Interviewer: How does a nanobody grip a surface where greasy leucines and alanines lie among charged arginines and the exposed backbone of a strand? That is the problem posed by this ferrous iron transporter FeoA-like domain-containing protein from Verrucomicrobiota.

The target sequence: MLPVIPKLTLSTAKCGEQLRVRHICPDCPHCVRLRELGFRDHVVVRKIADGAAVICLLMGTRLALGRELCDHVEVERFAA

The starting nanobody: QVQLVETGGGLVQAGGSLRLSCAASGRTFSSYTMAWFRQAPGTEREFVALITSSGIADYADSVKGRFVISRDNDKNMAYLQMNSLKSEDTAIYYCGALRVYVLGGLNPEDFVDYWGQGTQVTVSS

Here is the predicted structure of the unmutated complex.
């Protein structure tokens, strides 16, 4: 069985990581709102906390995001 | 700490307008998301509108197109302009301050750090 490497999302990323946004689903209403807040391709965010909500920092603004929404935000690790 | 005081409530006829004000004391007003909630008798408190520190606004579906939230960071004020008022808008309106912007099915009320005392809005038919 060939290994399948799962895509990294804002939901599955580890706390403390700096992350670059790769893809946000274009049709989800919450994802449209994320783009209005500045979540778009190549933007860097930092995941701060992971609990009932995901807390992240985007350009100085703290966001509390529902986990289902975070499953639709594909990211990659951004090495310092 | 932050203290919030609402003003501008009152009695108004259906179809009329009111402007609510929320005065904040404290040095960090400009860093907070400001929000309005309301509670009618026998119901749970519900989200009405919010405005981020950068000026991005969001609204409950029930008030979208009728209410406009704004803020003046120089005066430490947040405002809710309520137009085309209906009897179902009758409620106590509360101002809240949050350190986060909330999205994705979360209840913004759970993230409020500071609450005002509330101001009564009554819409008569």
């Amino acid at each position: 069985m060939l290994p399948v490497i799962p895509k990294l999302t804002l939901s599955t990323a580890k706390c403390g990581e700096q992350l670059r946004v790769r893809h946000i689903c274009p049709d989800c209403p919450h994802c449209v709102r994320l783009r209005e807040l500045g979540f778009r391709d190549h933007v860097v965010v930092r995941k701060i906390a992971d609990g009932a909500a995901v807390i992240c920092l985007l350009m100085g603004t703290r966001l509390a995001l529902g986990r289902e929404l975070c499953d639709h935000v594909e990211v990659e690790r951004f090495a310092a | 700490q932050v203290q919030l005081v609402e003003t501008g409530g009152g009695l108004v006829q259906a179809g009329g307008s009111l402007r609510l004000s929320c005065a904040a004391s404290g040095r960090t007003f400009s860093s907070y998301t400001m929000a309005w909630f309301r509670q009618a008798p026998g119901t749970e408190r519900e989200f009405v509108a919010l405005i981020t520190s950068s000026g991005i606004a969001d609204y409950a579906d029930s008030v979208k197109g009728r209410f406009v939230i704004s803020r003046d960071n120089d005066k430490n004020m947040a405002y809710l302009q309520m137009n085309s008022l209906k009897s179902e808008d009758t409620a106590i309106y509360y101002c809240g301050a949050l350190r986060v912007y909330v999205l994705g099915g979360l209840n913004p009320e759970d993230f409020v750090d500071y609450w005002g005392q509330g101001t009564q809005v009554t819409v008569s038919s």

Designer: The binder's CDR2 loop lies against the target helix carrying R33, E36 and L37, while CDR3 pairs with the strand running from T61 to L65. Numbering is sequential along each chain. Every structure and outcome here comes from computation, not from laboratory measurement. Each trial makes a substitution in the parent, the best binder so far.

Interviewer: In CDR3, R99 only grazes the target's R62. Is the R99L variant predicted to be the better binder?

Designer: No, it is predicted worse. No reliable pose emerges, and so faint an original contact doesn't explain the loss.

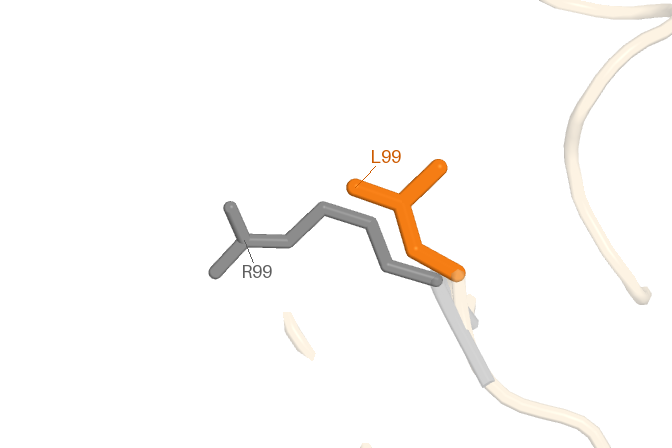
R99L, with no target residue near enough to draw; close-ups show the old side chain in gray, the new in orange and target residues in blue. Throughout, dashed lines are the polar contacts of just the one model drawn; the text goes by what most predictions agree on, which may be fewer bonds.

Interviewer: Y101, in CDR3, hydrogen-bonds to the target's R33, packs against L37 and L63, and pairs its backbone with R62 and A64. Would I regret ordering Y101R?

Designer: Probably; predicted binding gets far worse. The complex has no dependable pose. A positive charge likely sits badly among leucines and near two target arginines.

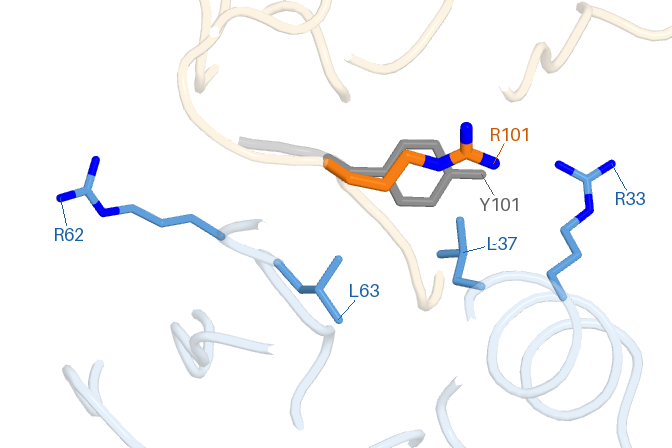
Y101R with target R33, L37, R62 and L63.

Interviewer: T52, in CDR2, makes no steady contact with the target. Is T52H neutral for binding?

Designer: No, it is predicted to be highly beneficial. The histidine packs against the target's L37 and T61 and hydrogen-bonds to T61. Its ring seems to bridge helix and strand, offering a flat face and a polar edge. This becomes the parent.

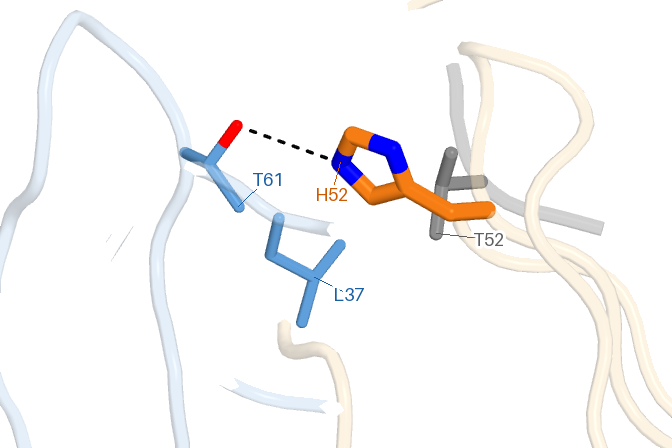
T52H with target L37 and T61.

Interviewer: L106, in CDR3, rests on the target's A53, A64, L65 and G66. True or false: L106S would favor binding.

Designer: False; it is predicted to disfavor binding. Serine merely brushes A53, L65 and G66, and is probably too small and polar to cover this patch.

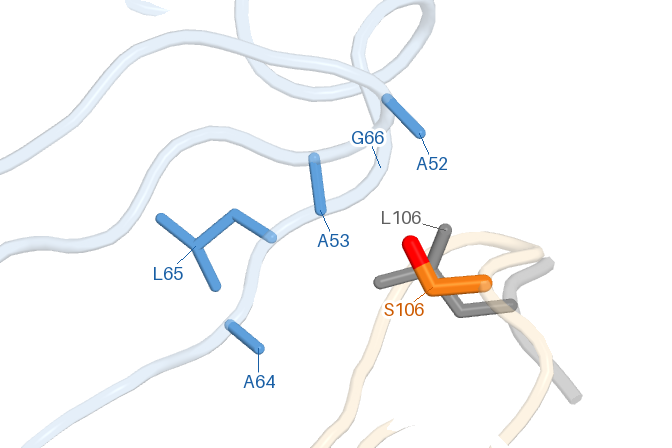
L106S with target A53, A64, L65 and G66.

Interviewer: I56, in CDR2, lies against E36 and L37 of the target helix. Does binding rise after I56V?

Designer: Yes, predicted binding rises. Valine keeps both contacts and adds R33. Being one carbon smaller may let it settle closer to the helix. The parent now carries T52H/I56V.

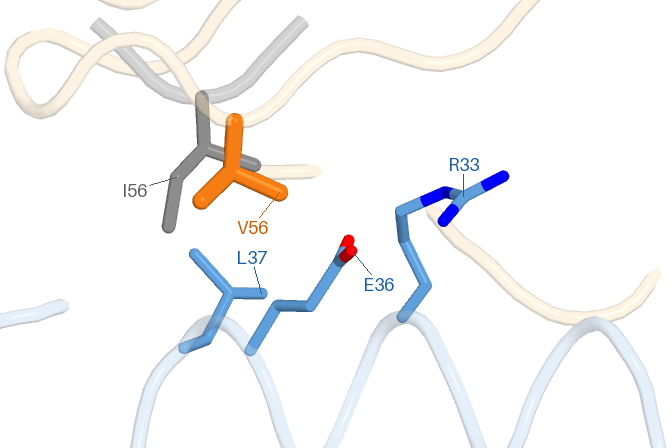
I56V with target R33, E36 and L37.

Interviewer: So V56 touches the target's R33, E36 and L37. Is V56W predicted to bind better?

Designer: No, worse. Tryptophan keeps R33 and L37 but loses E36. The binder's H52 also comes off L37, and its Y101 off R33, suggesting that the bulky ring displaces its neighbors.

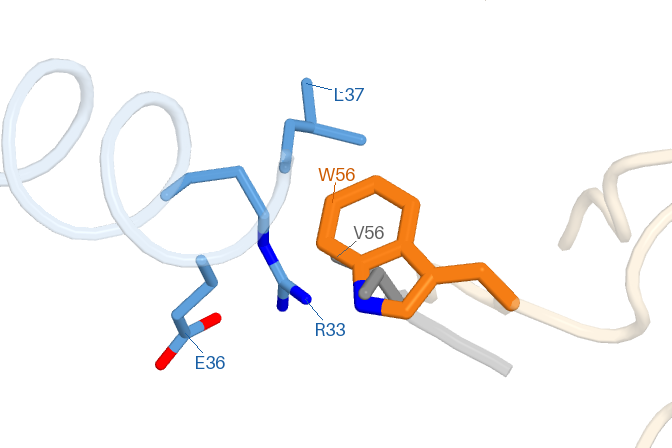
V56W with target R33, E36 and L37.

Interviewer: From the same valine, would I regret ordering V56R?

Designer: Probably; modelled binding gets far worse. Arginine touches L37 and hydrogen-bonds to the backbone of E36, with no salt bridge. The binder's L103 gains L37, but H52 and Y101 lose the same contacts as with tryptophan. One new bond apparently cannot pay for disturbed packing.

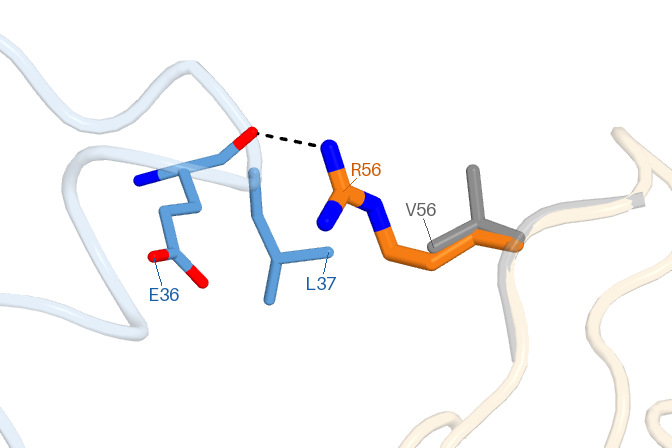
V56R with target E36 and L37, the old binder laid onto the new pose.

Interviewer: S54, in CDR2, just skims the target's L37. Is S54L a neutral change?

Designer: No, it is predicted to be detrimental. Leucine finds no steady contact, so it may simply leave a greasy group in water.

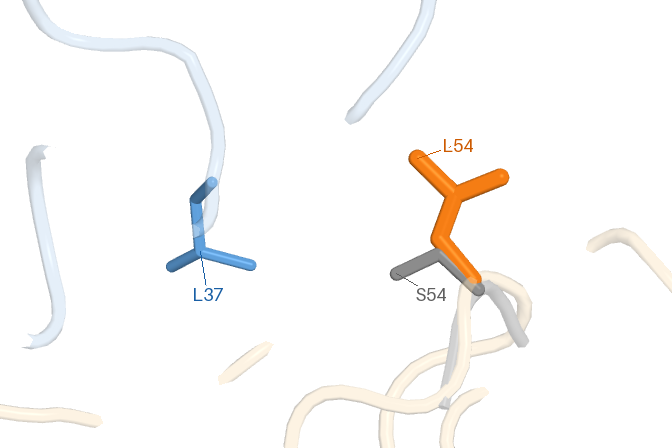
S54L with target L37.

Interviewer: H52 packs against the target's L37 and T61 and hydrogen-bonds to T61. True or false: H52R would favor binding.

Designer: False; it is predicted to disfavor binding strongly. Arginine keeps only L37, and the binder's V56 loses all its helix contacts. A long, charged chain seems unable to fit where the compact ring does.

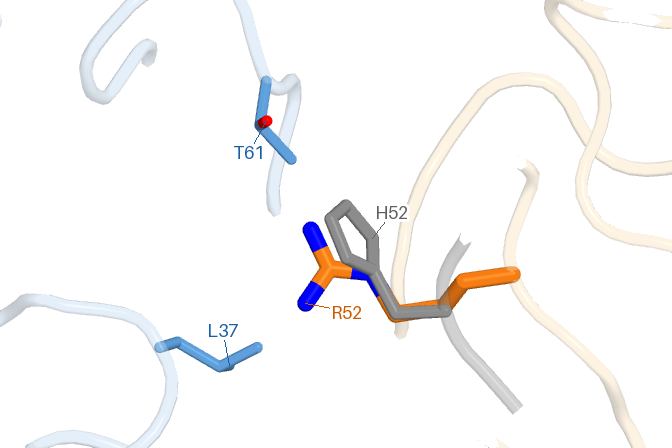
H52R with target L37 and T61.

Interviewer: V102, in CDR3, has only a glancing contact with the target's A64. Does binding rise after V102A?

Designer: No, the prediction is that it falls. Alanine still grazes A64, but the binder's Y101 loses the target's L63. Valine, which favors extended backbones, may help hold its neighbor in place.

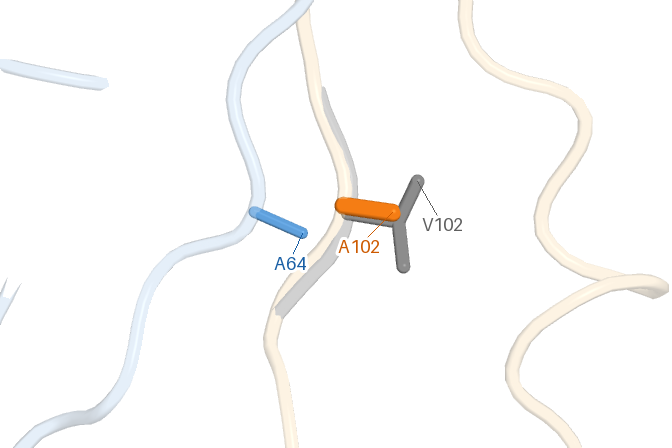
V102A with target A64.

Interviewer: Back to V56, against the target's R33, E36 and L37. Is V56P the better binder in the predictions?

Designer: No, it is predicted worse. Proline keeps E36 and L37 but misses R33, as isoleucine does. Small size alone seems insufficient; shape probably matters too.

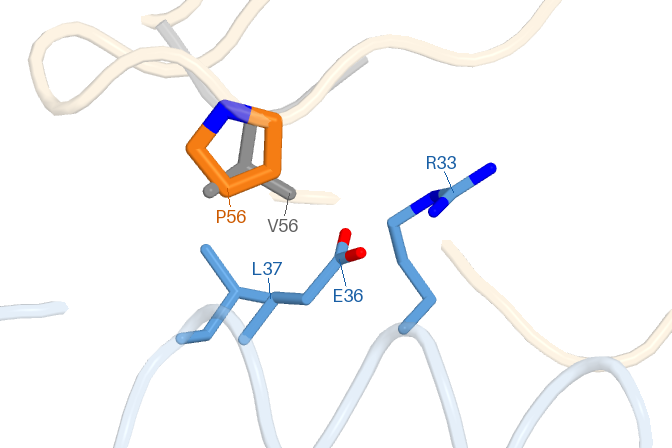
V56P with target R33, E36 and L37.

Interviewer: F111, in CDR3, covers the target's A53 and A64. Is F111E something I'd regret ordering?

Designer: Probably; computed binding gets worse. Glutamate makes no steady contact, presumably because two alanines offer a carboxylate nothing to pair with.

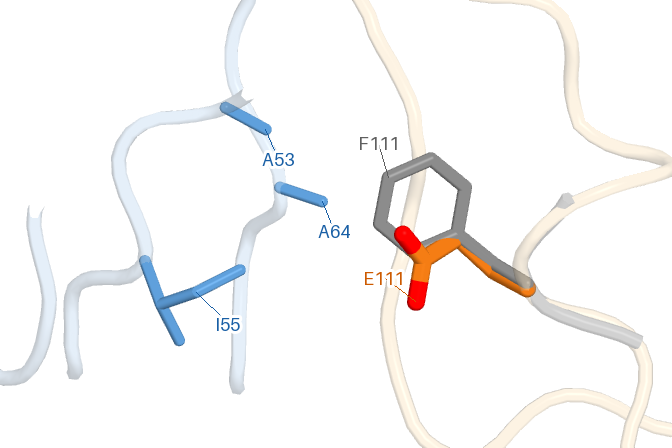
F111E with target A53, I55 and A64.

Interviewer: A57, in CDR2, hydrogen-bonds through its backbone to the target's R33. Is A57T neutral?

Designer: No, it is predicted to be detrimental. The backbone bond survives, so the contacts leave this result unexplained.

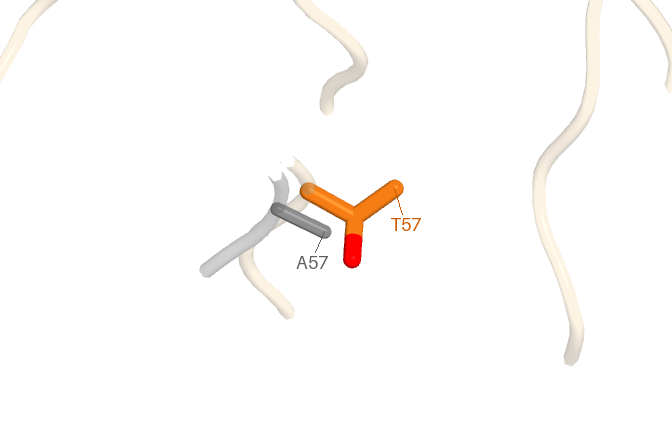
A57T, with no target residue near enough to draw.

Interviewer: In this parent, Y101 packs against the target's R33, L37 and L63 and pairs with the backbone of R62 and A64. True or false: Y101V would favor binding.

Designer: False; predicted binding suffers greatly. Valine keeps both leucines and the backbone pairing but loses R33. Although the binder's L103 picks up L37, H52 loses T61 and V56 loses R33. The tyrosine ring may support CDR2's contacts as well as its own.

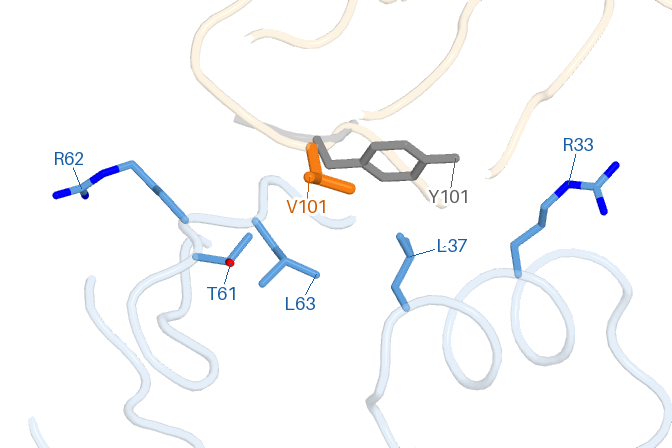
Y101V with target R33, L37, T61, R62 and L63.

Interviewer: Return to F111, over the target's two alanines. Does binding rise after F111Q?

Designer: No, it is predicted to fall sharply, and no trustworthy pose is found. Glutamine is uncharged, so losing the nonpolar ring is the likelier problem, though that doesn't explain why it fares so poorly.

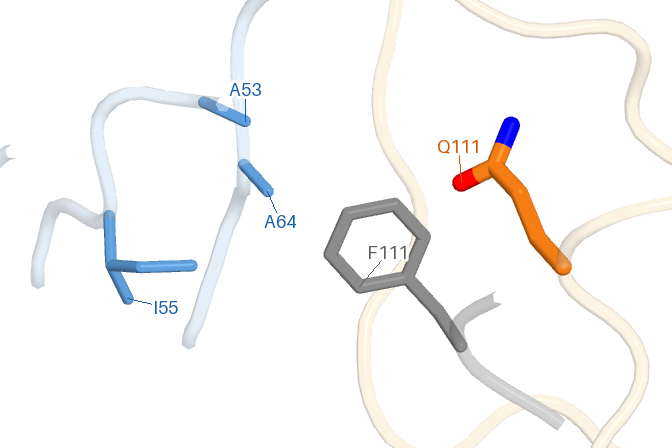
F111Q with target A53, I55 and A64.

Interviewer: Is F111L, at that same spot, predicted to be the better binder?

Designer: No, predicted worse. Leucine loses the target's A53 and hardly reaches A64. Being greasy seems insufficient without the breadth of a ring.

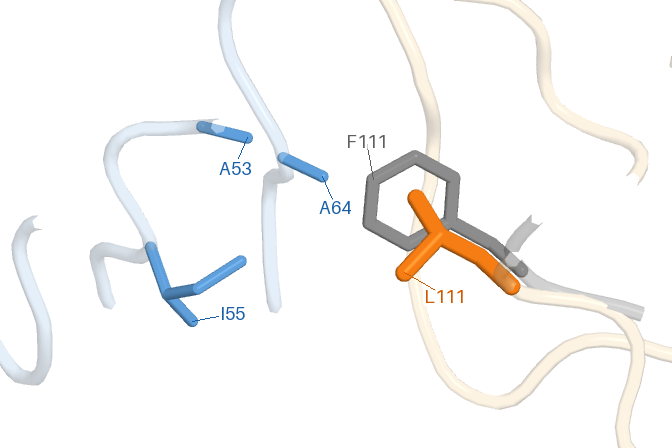
F111L with target A53, I55 and A64.

Interviewer: Y101 again, lying between the target's helix and strand. Would I regret ordering Y101N?

Designer: Probably; binding is expected to get far worse. Asparagine keeps the backbone pairing but none of the packing. The binder's L103 gains L37, while H52 again loses T61. Backbone bonds alone appear unable to sustain this position.

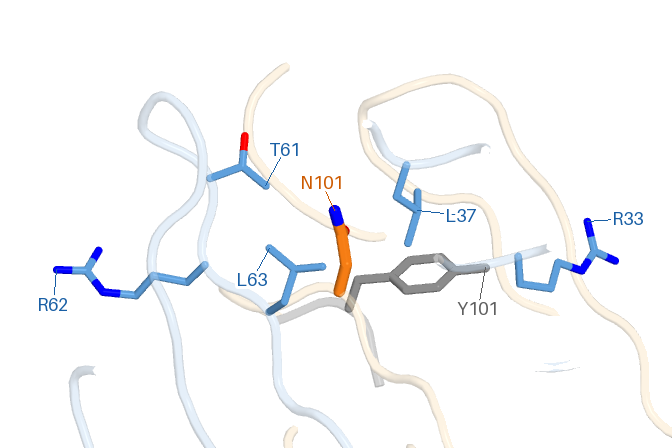
Y101N with target R33, L37, T61, R62 and L63.

Interviewer: Is Y101L, replacing that same tyrosine, a neutral change?

Designer: No, it is predicted to be very detrimental. Leucine keeps the target's L37, L63 and backbone pairing, but not R33. The binder's D58 gains packing with R33 and L103 with L37, yet H52 loses L37, and both V56 and A57 lose R33. Again, the missing ring seems to unsettle CDR2.

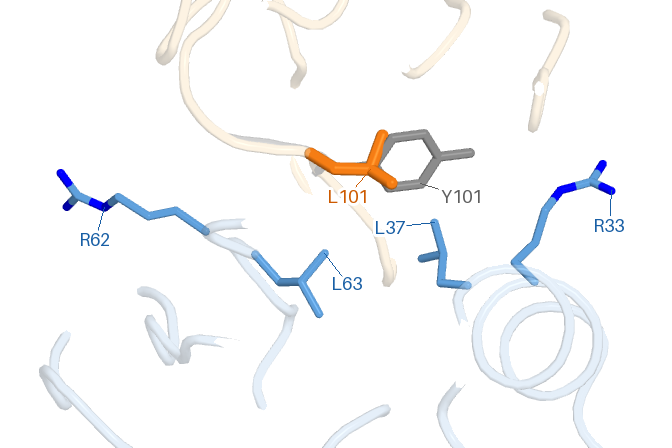
Y101L with target R33, L37, R62 and L63.

Interviewer: Y101 has the same helix and strand contacts. True or false: Y101R, now in the T52H/I56V parent, would favor binding.

Designer: False; it is again predicted to disfavor binding strongly, with no reliable pose. The CDR2 substitutions apparently do nothing to accommodate a charge here.

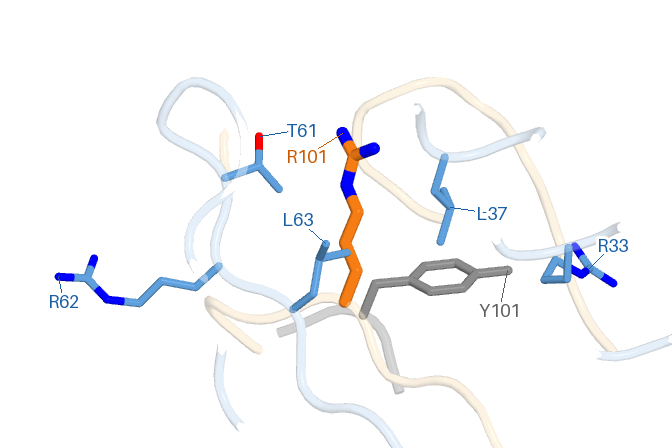
Y101R with target R33, L37, T61, R62 and L63.

Interviewer: Which design comes out best overall?

Designer: T52H/I56V, predicted to bind far better than the start, with a moderately confident interface.

Its sequence: QVQLVETGGGLVQAGGSLRLSCAASGRTFSSYTMAWFRQAPGTEREFVALIHSSGVADYADSVKGRFVISRDNDKNMAYLQMNSLKSEDTAIYYCGALRVYVLGGLNPEDFVDYWGQGTQVTVSS

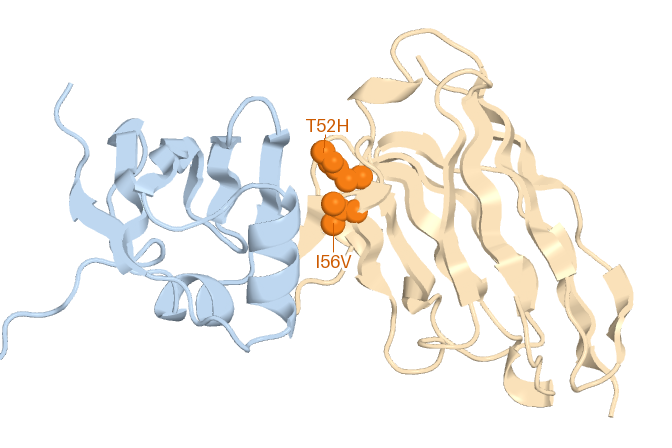
The final complex, with the target pale blue, the binder pale orange and the side chains that differ from the start as orange spheres.

Interviewer: What does this target want from a binder?

Designer: The predictions favor close packing around the target's L37 and A64, with backbone pairing along the strand. In CDR2, they favor histidine at 52 to reach L37 and T61, and a compact, branched valine at 56 against the helix. The binder's A57 and D58 hold the target's R33 by a backbone hydrogen bond and a salt bridge.

In CDR3, they favor tyrosine at 101 between helix and strand, leucine at 106 over the nonpolar patch, and phenylalanine at 111 across the alanines. The binder's V100 packs against R62 and A64, and its L103 against H30, R33, L34 and L69 while pairing with the backbone of A64 and G66. No trial varies those two or D58.

The predictions disfavor arginine at 52, 56 or 101, bulk or proline at 56, polar replacements at 106 or 111, and swapping the ring at 101 or 111 for an aliphatic chain. They also favor keeping the binder's S54, A57, R99 and V102, even though their side chains have little contact with the target.